The target is a YCII-related domain-containing protein.

Target sequence: MKYVLLFVDTEQFAADLEAMSPADRDRAFERVDAWMAEHAGVIRGGSKLQGPHTATTVRLDAPEPIVTDGPFVEGKEVVSGYLEVDVADLDEALRMVRGWPGCPVVEIRPLES

Starting nanobody, numbered sequentially rather than by an antibody scheme: ELQLVESGGGLVQAGGSLTVSCAASGFTGSVLFSGWSRQAPGKERELVAGININGKITYADTVKGRFTISRDNAKNTLYLQMNSLKPEDTAMYYCARLVRLDSRTWNVLTYWGQGTQVTVSG

Predicted structure:
């Protein structure tokens, strides 16, 4: 059963990352990398996203497209990455996510078949 | 682009042995995981065996003690030695690799081969 994991940064987590020394950032990435290696058999693909300030939003519900800089919603919680995973069920997805060493919020969403 | 080609499948009697292989070409990045999955008709694909980047090997409980995964890095080839084969092992066997596309990010993608059929009679 396929799910997408949406990794969500809080303002505090983003601030904590910005405050980290380069050595602490490297150790944080190493923990993420180790988690990925542990679960690699069920990972199908994914990417870390750049910050929301790099986003471009296009609104297509007007007679002409409206293009704005920034994310489609200005929120305190920001999607910062995603993984597609193929696991037996939601319980397996929850067990996998429980060990996630990164951002404090992960949304688990089943794929439309 | 990474290409994975399985071979070595076929028909074998119950209790017999077979080795399948997966040759890889066309990629120079980091391989996080190499493994074998199988799919029987009407069933979901299941992970059978895998080797991660740190050399850790895992097996599904249903094949542990009967199957051995190995790799030849010089030939860029992954192997699955299957012993004491049972009719329940009949499936299409797919090799897979999870690769990192960028060394400082988690841009990752799993590639699959086309599969090789293993049929166990008896």
């Amino acid at each position: 059963m396929k799910y997408v994991l949406l990794f969500v940064d809080t303002e505090q987590f983003a601030a904590d990352l910005e405050a980290m020394s380069p050595a602490d950032r490297d150790r944080a990435f190493e923990r993420v990398d180790a988690w990925m290696a542990e679960h690699a058999g069920v990972i199908r693909g994914g990417s870390k996203l750049q910050g929301p300030h790099t986003a471009t939003t296009v609104r297509l519900d007007a007679p002409e497209p409206i293009v704005t800089d920034g994310p489609f919603v200005e929120g305190k919680e920001v999607v910062s990455g995603y993984l597609e995973v193929d696991v037996a069920d939601l319980d397996e997805a929850l067990r996998m996510v429980r060990g996630w060493p990164g951002c404090p919020v992960v949304e688990i969403r089943p794929l439309e078949s | 682009e990474l290409q994975l080609v399985e071979s070595g499948g076929g028909l074998v009697q119950a209790g017999g042995s077979l080795t399948v292989s997966c040759a890889a070409s066309g990629f120079t990045g980091s391989v996080l995981f190499s493994g074998w999955s199988r799919q029987a008709p009407g069933k979901e694909r299941e992970l059978v065996a895998g080797i991660n980047i740190n050399g850790k090997i895992t097996y599904a409980d249903t094949v542990k003690g009967r199957f051995t995964i190995s790799r030849d890095n010089a030939k860029n080839t992954l192997y699955l030695q299957m012993n004491s084969l049972k009719p329940e092992d009949t499936a299409m066997y797919y090799c897979a690799r999870l690769v990192r596309l960028d060394s400082r990010t988690w841009n990752v993608l799993t590639y699959w081969g086309q599969g090789t059929q293993v049929t166990v009679s008896g």

All structures and binding outcomes here are computed predictions, with no experiment behind them.

## Mutant 1: F33R and L98F

If F33R and L98F are applied to the template (the best design so far, initially the starting nanobody), predicted binding goes down. Before the edits, F33 in CDR1 rests on target A40 and G41, and L98 in CDR3 on target A40 and I43. The mutant cannot be placed reliably, and neither edit can be blamed alone.

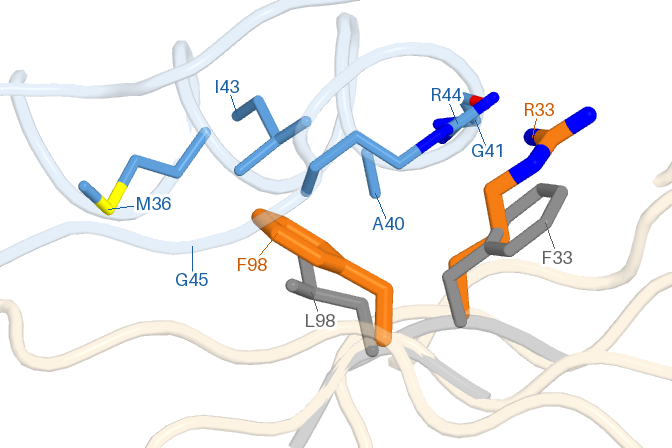
F33R and L98F, laid onto the template's pose near target A40, G41 and I43, with old side chains gray, new ones orange and target residues blue. In every panel, a dashed line is a polar contact in that particular model; the text counts only contacts that most of the models share.

## Mutant 2: F33W

After F33W, the binder is predicted to hold the target more tightly than the template does. Tryptophan covers the same target residues, A40 and G41, and its broader ring probably fits better over their small side chains and exposed backbone. This becomes the template.

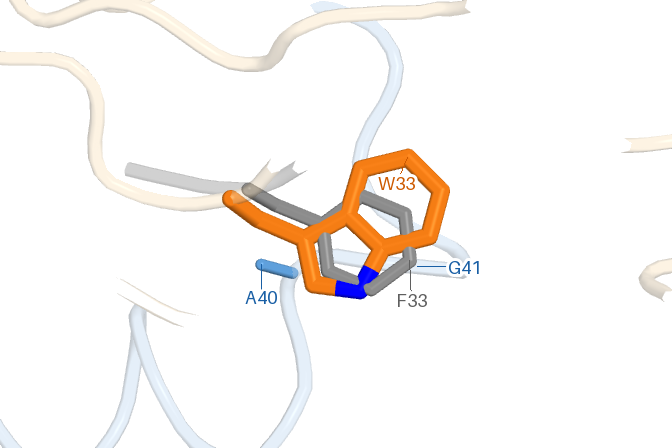
F33W beside target A40 and G41.

## Mutant 3: W106M and V108L

Modeling suggests that W106M with V108L greatly loosens binding. In the template, W106 nestles among target residues including F7, V32, M36, K48 and L83, while V108 forms a backbone hydrogen bond with target G46. The mutant has no dependable pose, perhaps from losing the ring, crowding the target strand, or both.

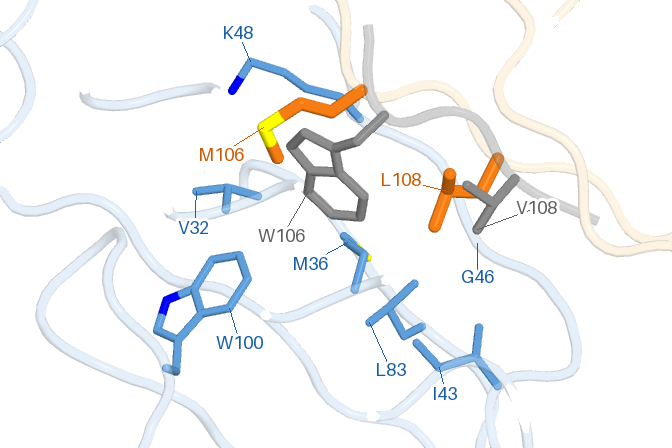
W106M and V108L with target V32, M36, G46, K48 and L83.

## Mutant 4: N52Y and S103R

The binder is changed by N52Y and S103R, with no net effect on predicted binding. Both original residues only graze the target. Y52 now lies against target A40 and G41, R103 forms a salt bridge with target D33, and binder T105 gains a backbone hydrogen bond with target K48. The added contacts bring no evident benefit, and the template stays.

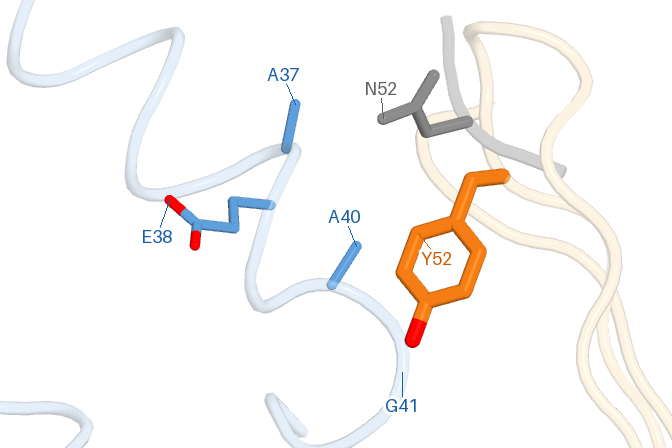
N52Y near target A37, E38, A40 and G41.

## Mutant 5: N52I and L98I

The predicted grip of the N52I and L98I mutant loosens sharply. In the template, N52 brushes target A37 and L98 sits against target A40 and I43. Isoleucine branches close to the backbone and may fit poorly at either site, but there is no reliable pose to show this.

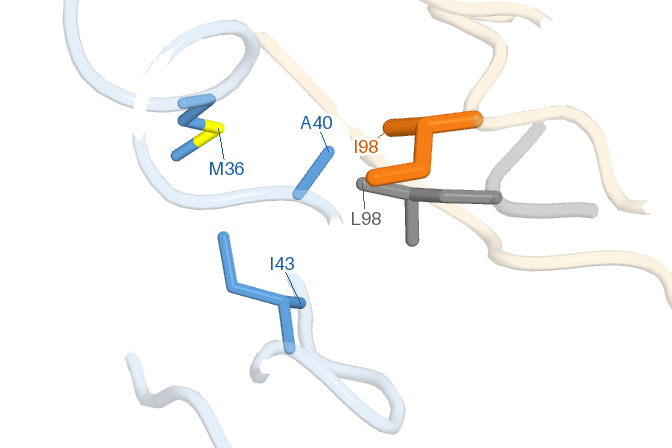
L98I beside target M36, A40 and I43.

## Mutant 6: W33S

With W33S, the modeled association deteriorates badly. Serine is probably too small to replace the ring over target A40 and G41, and no convincing pose emerges. Together with mutant 2, this suggests that binder position 33 needs a broad aromatic surface.

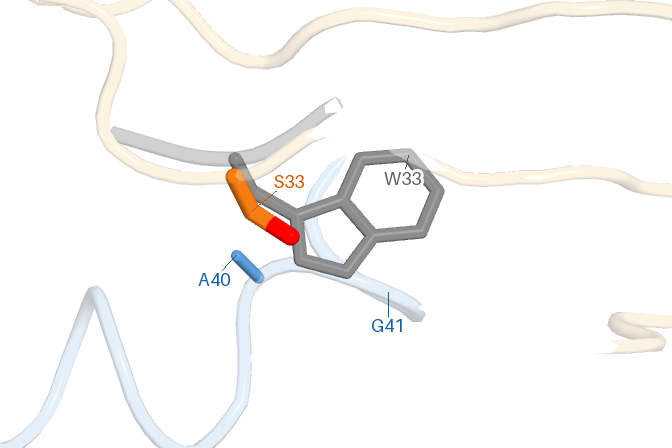
W33S beside target A40 and G41.

## Mutant 7: R104G and T110M

If R104G and T110M are applied, predicted binding goes up. Binder position 104 has no stable target contact before or after. M110 gives up threonine's hydrogen bond to the backbone of target I43 but keeps the backbone bond and packing with target R44. Binder N52 also settles onto target A37. The contacts do not reveal which edit helps, and both enter the template.

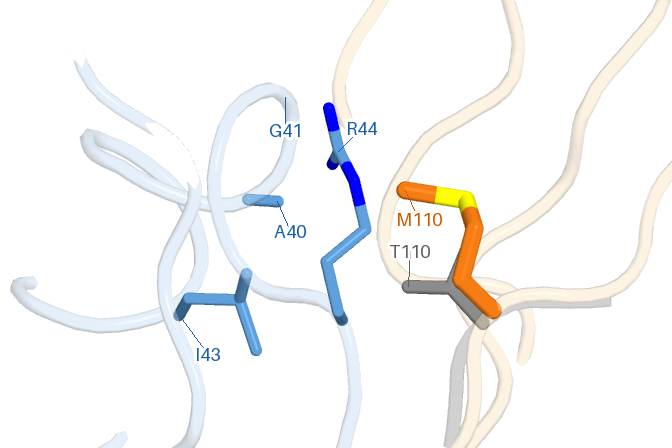
T110M near target I43 and R44.

## Mutant 8: L32Y and N107G

After L32Y and N107G, the binder is expected to hold on far more loosely than the template. Where L32 makes only glancing contact, Y32 hydrogen-bonds to target D33 and presses on target M36 and A37. Binder position 107 stays marginal, and binder N52 loses its packing on target A37. Tyrosine may displace that neighbor, or glycine may make CDR3 too flexible.

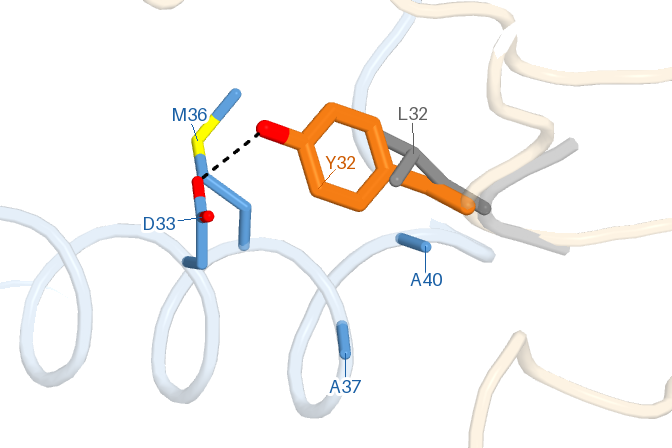
L32Y with target D33, M36, A37 and A40.

## Mutant 9: G104R and L109R

The modeled complex suggests that G104R with L109R loosens binding greatly. R104 skims target F29, while R109 loses leucine's light touch on target R44 and G45. Elsewhere, binder N52 loses a hydrogen bond to the backbone of target A37, and binder W106 loses its packing on target W100, so the damage may be indirect.

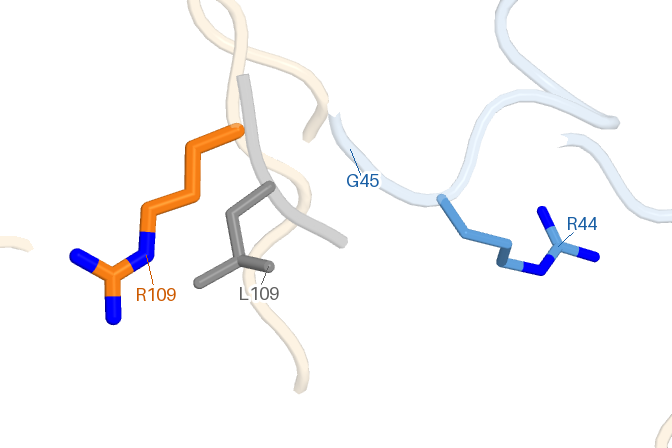
L109R near target R44 and G45.

## Mutant 10: N107S and L109R

The binder receives N107S and L109R, and predicted binding is severely impaired. S107 engages more than asparagine does, contacting target S47 and hydrogen-bonding to the backbone of target K48, while R109 just reaches target G45. These contacts do not explain the drop. L109R, shared with mutant 9, is the suspect, though it is not tested alone.

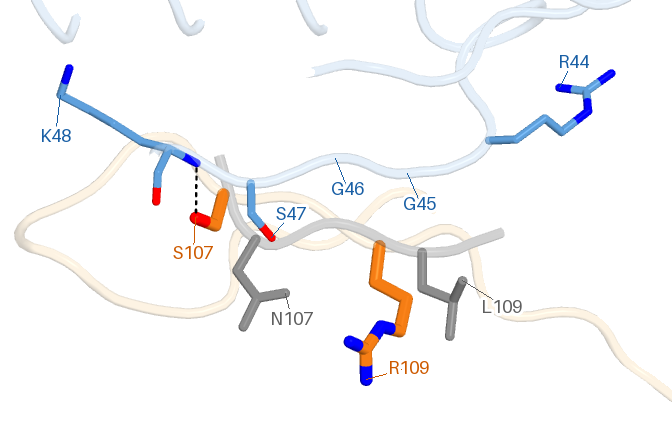
N107S and L109R along target R44 to K48.

## Mutant 11: N52T

The computed grip of the N52T mutant loosens dramatically. N52 lies against target A37 and hydrogen-bonds to its backbone, whereas threonine hardly reaches it. Polarity alone seems insufficient without the length and geometry of the amide.

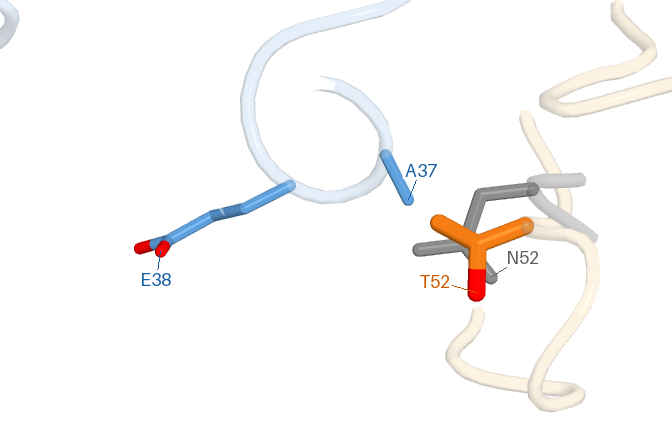
N52T beside target A37 and E38.

## Mutant 12: I53K and N54Y

With I53K and N54Y, the predicted association improves. Both original CDR2 residues only skim target A37, and both replacements pack against it. K53 adds a salt bridge to target D33, and Y54 also covers target A34. Charge pairing and fuller coverage of the helix may each contribute. Both edits join the template.

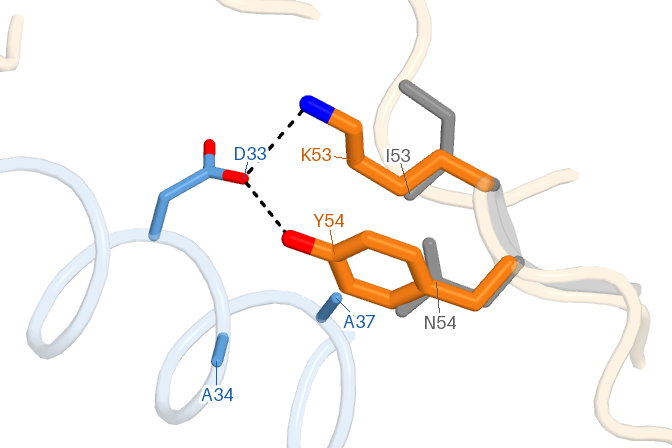
I53K and N54Y with target D33, A34 and A37.

## Mutant 13: M110I

If M110I is applied, predicted binding goes down. Isoleucine keeps the backbone bond and packing with target R44, but binder W112 loses its own contact with that arginine. Despite gains at binder W106 and N107, unbranched methionine seems better suited to sharing this space, and it stays.

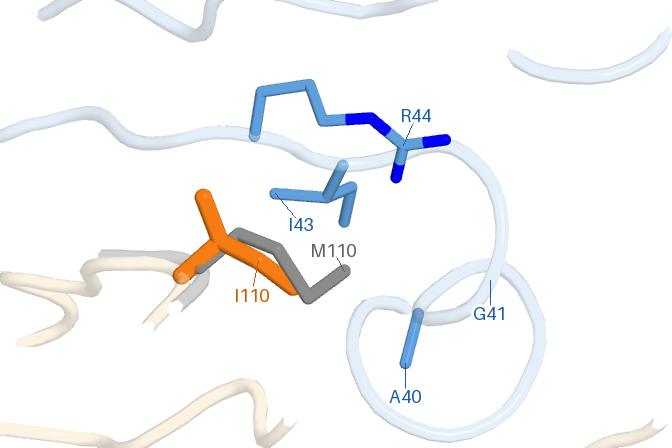
M110I near target I43 and R44.

## Mutant 14: R100Y

After R100Y, the binder is predicted to hold on more tightly than the template. Arginine contacts target F29 and forms a salt bridge with target D33. Tyrosine lies against both and hydrogen-bonds to the aspartate, while binder L32 gains packing on target M36 and A37. With binder K53 already pairing with that charge, a hydrogen-bonding ring may be worth more than a second cation. This becomes the template.

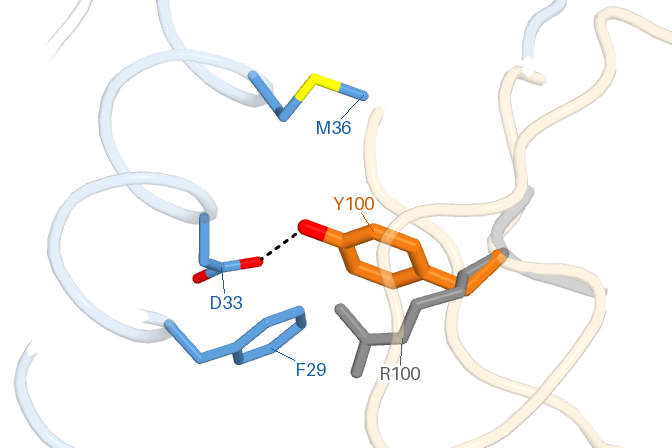
R100Y with target F29, D33 and M36.

## Mutant 15: K53D and T105L

The modeled complex suggests that K53D with T105L loosens binding. L105 gains packing on target F29, but D53 replaces the salt bridge to target D33 with two neighboring negative charges. Repulsion is a likely cause, although binder W106 also loses contact with target Y82 and L83.

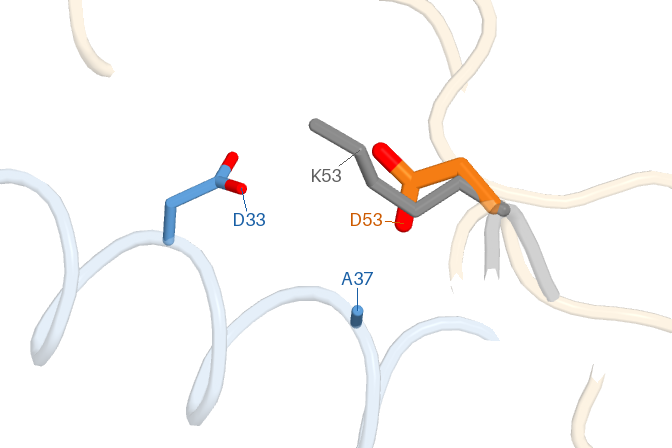
K53D beside target D33 and A37.

## Mutant 16: N52L

The binder is changed by N52L, and a large impairment of predicted binding follows. Leucine still rests on target A37, but its side chain cannot hydrogen-bond to the backbone there. Binder K56 also loses its salt bridge to target E38, and binder L32 its packing on target M36. The amide may help position CDR2.

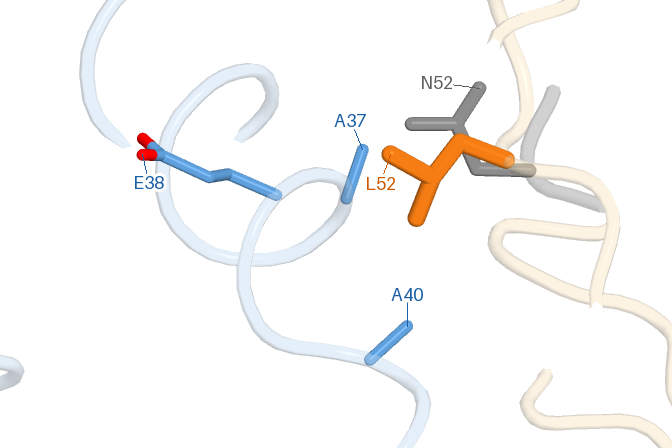
N52L near target A37, E38 and A40.

## Mutant 17: Y100F and L109D

The predicted grip of the Y100F and L109D mutant loosens greatly. Lacking the hydroxyl, F100 leaves target F29 and D33 for M36. D109, like leucine, only brushes the target, while binder W106 loses contact with target F7, G81 and Y82. Either the missing hydrogen bond or the new charge could unsettle CDR3.

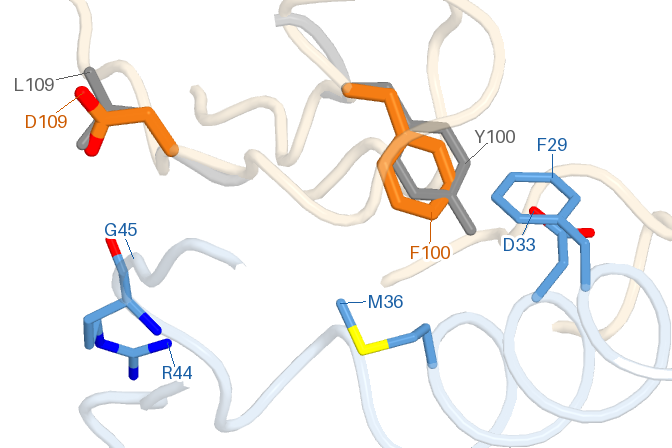
Y100F and L109D with target F29, D33, M36, R44 and G45.

## Mutant 18: W106Y

With W106Y, the modeled association seems to hold. Tyrosine occupies the same pocket, keeping most contacts, including target F7, V32 and W100, and trading target Y82 and L83 for M36. Either aromatic ring appears to serve. The template keeps W106.

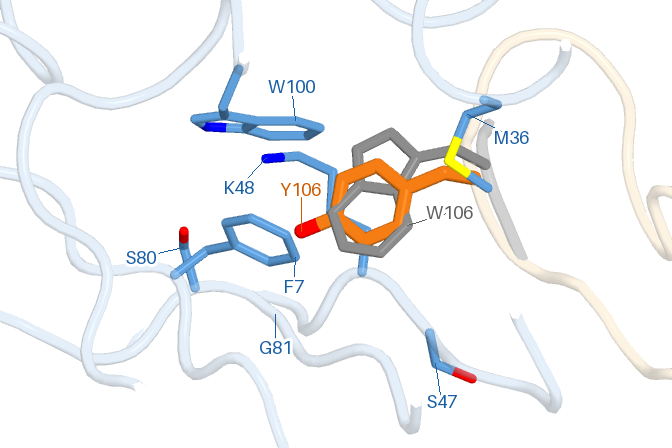
W106Y among target F7, M36, S47, K48 and W100.

## Final design

The best design is mutant 14, which carries F33W, I53K, N54Y, R100Y, R104G and T110M. Its interface is modeled with confidence, and it is predicted to bind far better than the starting nanobody.

Final sequence: ELQLVESGGGLVQAGGSLTVSCAASGFTGSVLWSGWSRQAPGKERELVAGINKYGKITYADTVKGRFTISRDNAKNTLYLQMNSLKPEDTAMYYCARLVYLDSGTWNVLMYWGQGTQVTVSG

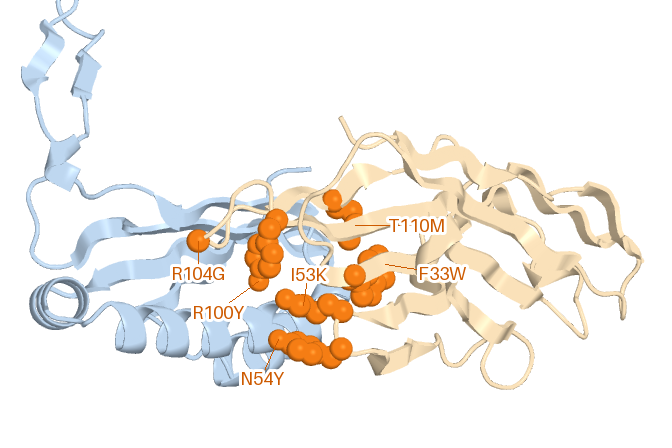
The final complex, with the target pale blue, the binder pale orange and side chains that differ from the start as orange spheres.

## What the target wants

Along the target's helical face, the predictions favor aromatic cover and well-placed polar groups. Binder W33 covers target A40 and G41, with binder L98 alongside. Binder K53, Y54 and Y100 meet target D33 with a positive charge and hydrogen bonds, and binder N52 bonds to the backbone of target A37.

Toward the target's sheet, they favor tryptophan or tyrosine at binder position 106, in the pocket by target F7 and V32. Binder V108 and M110 pair backbone to backbone with target G46 and R44, with methionine preferred over isoleucine at 110.

The predictions disfavor serine at binder position 33 and threonine or leucine at 52, although tyrosine at 52 is tolerated alongside S103R. Paired edits also argue, less directly, against a negative charge near target D33, losing the ring at binder position 106, replacing binder L98, and putting either charge in place of binder L109, even though it has little contact with the target.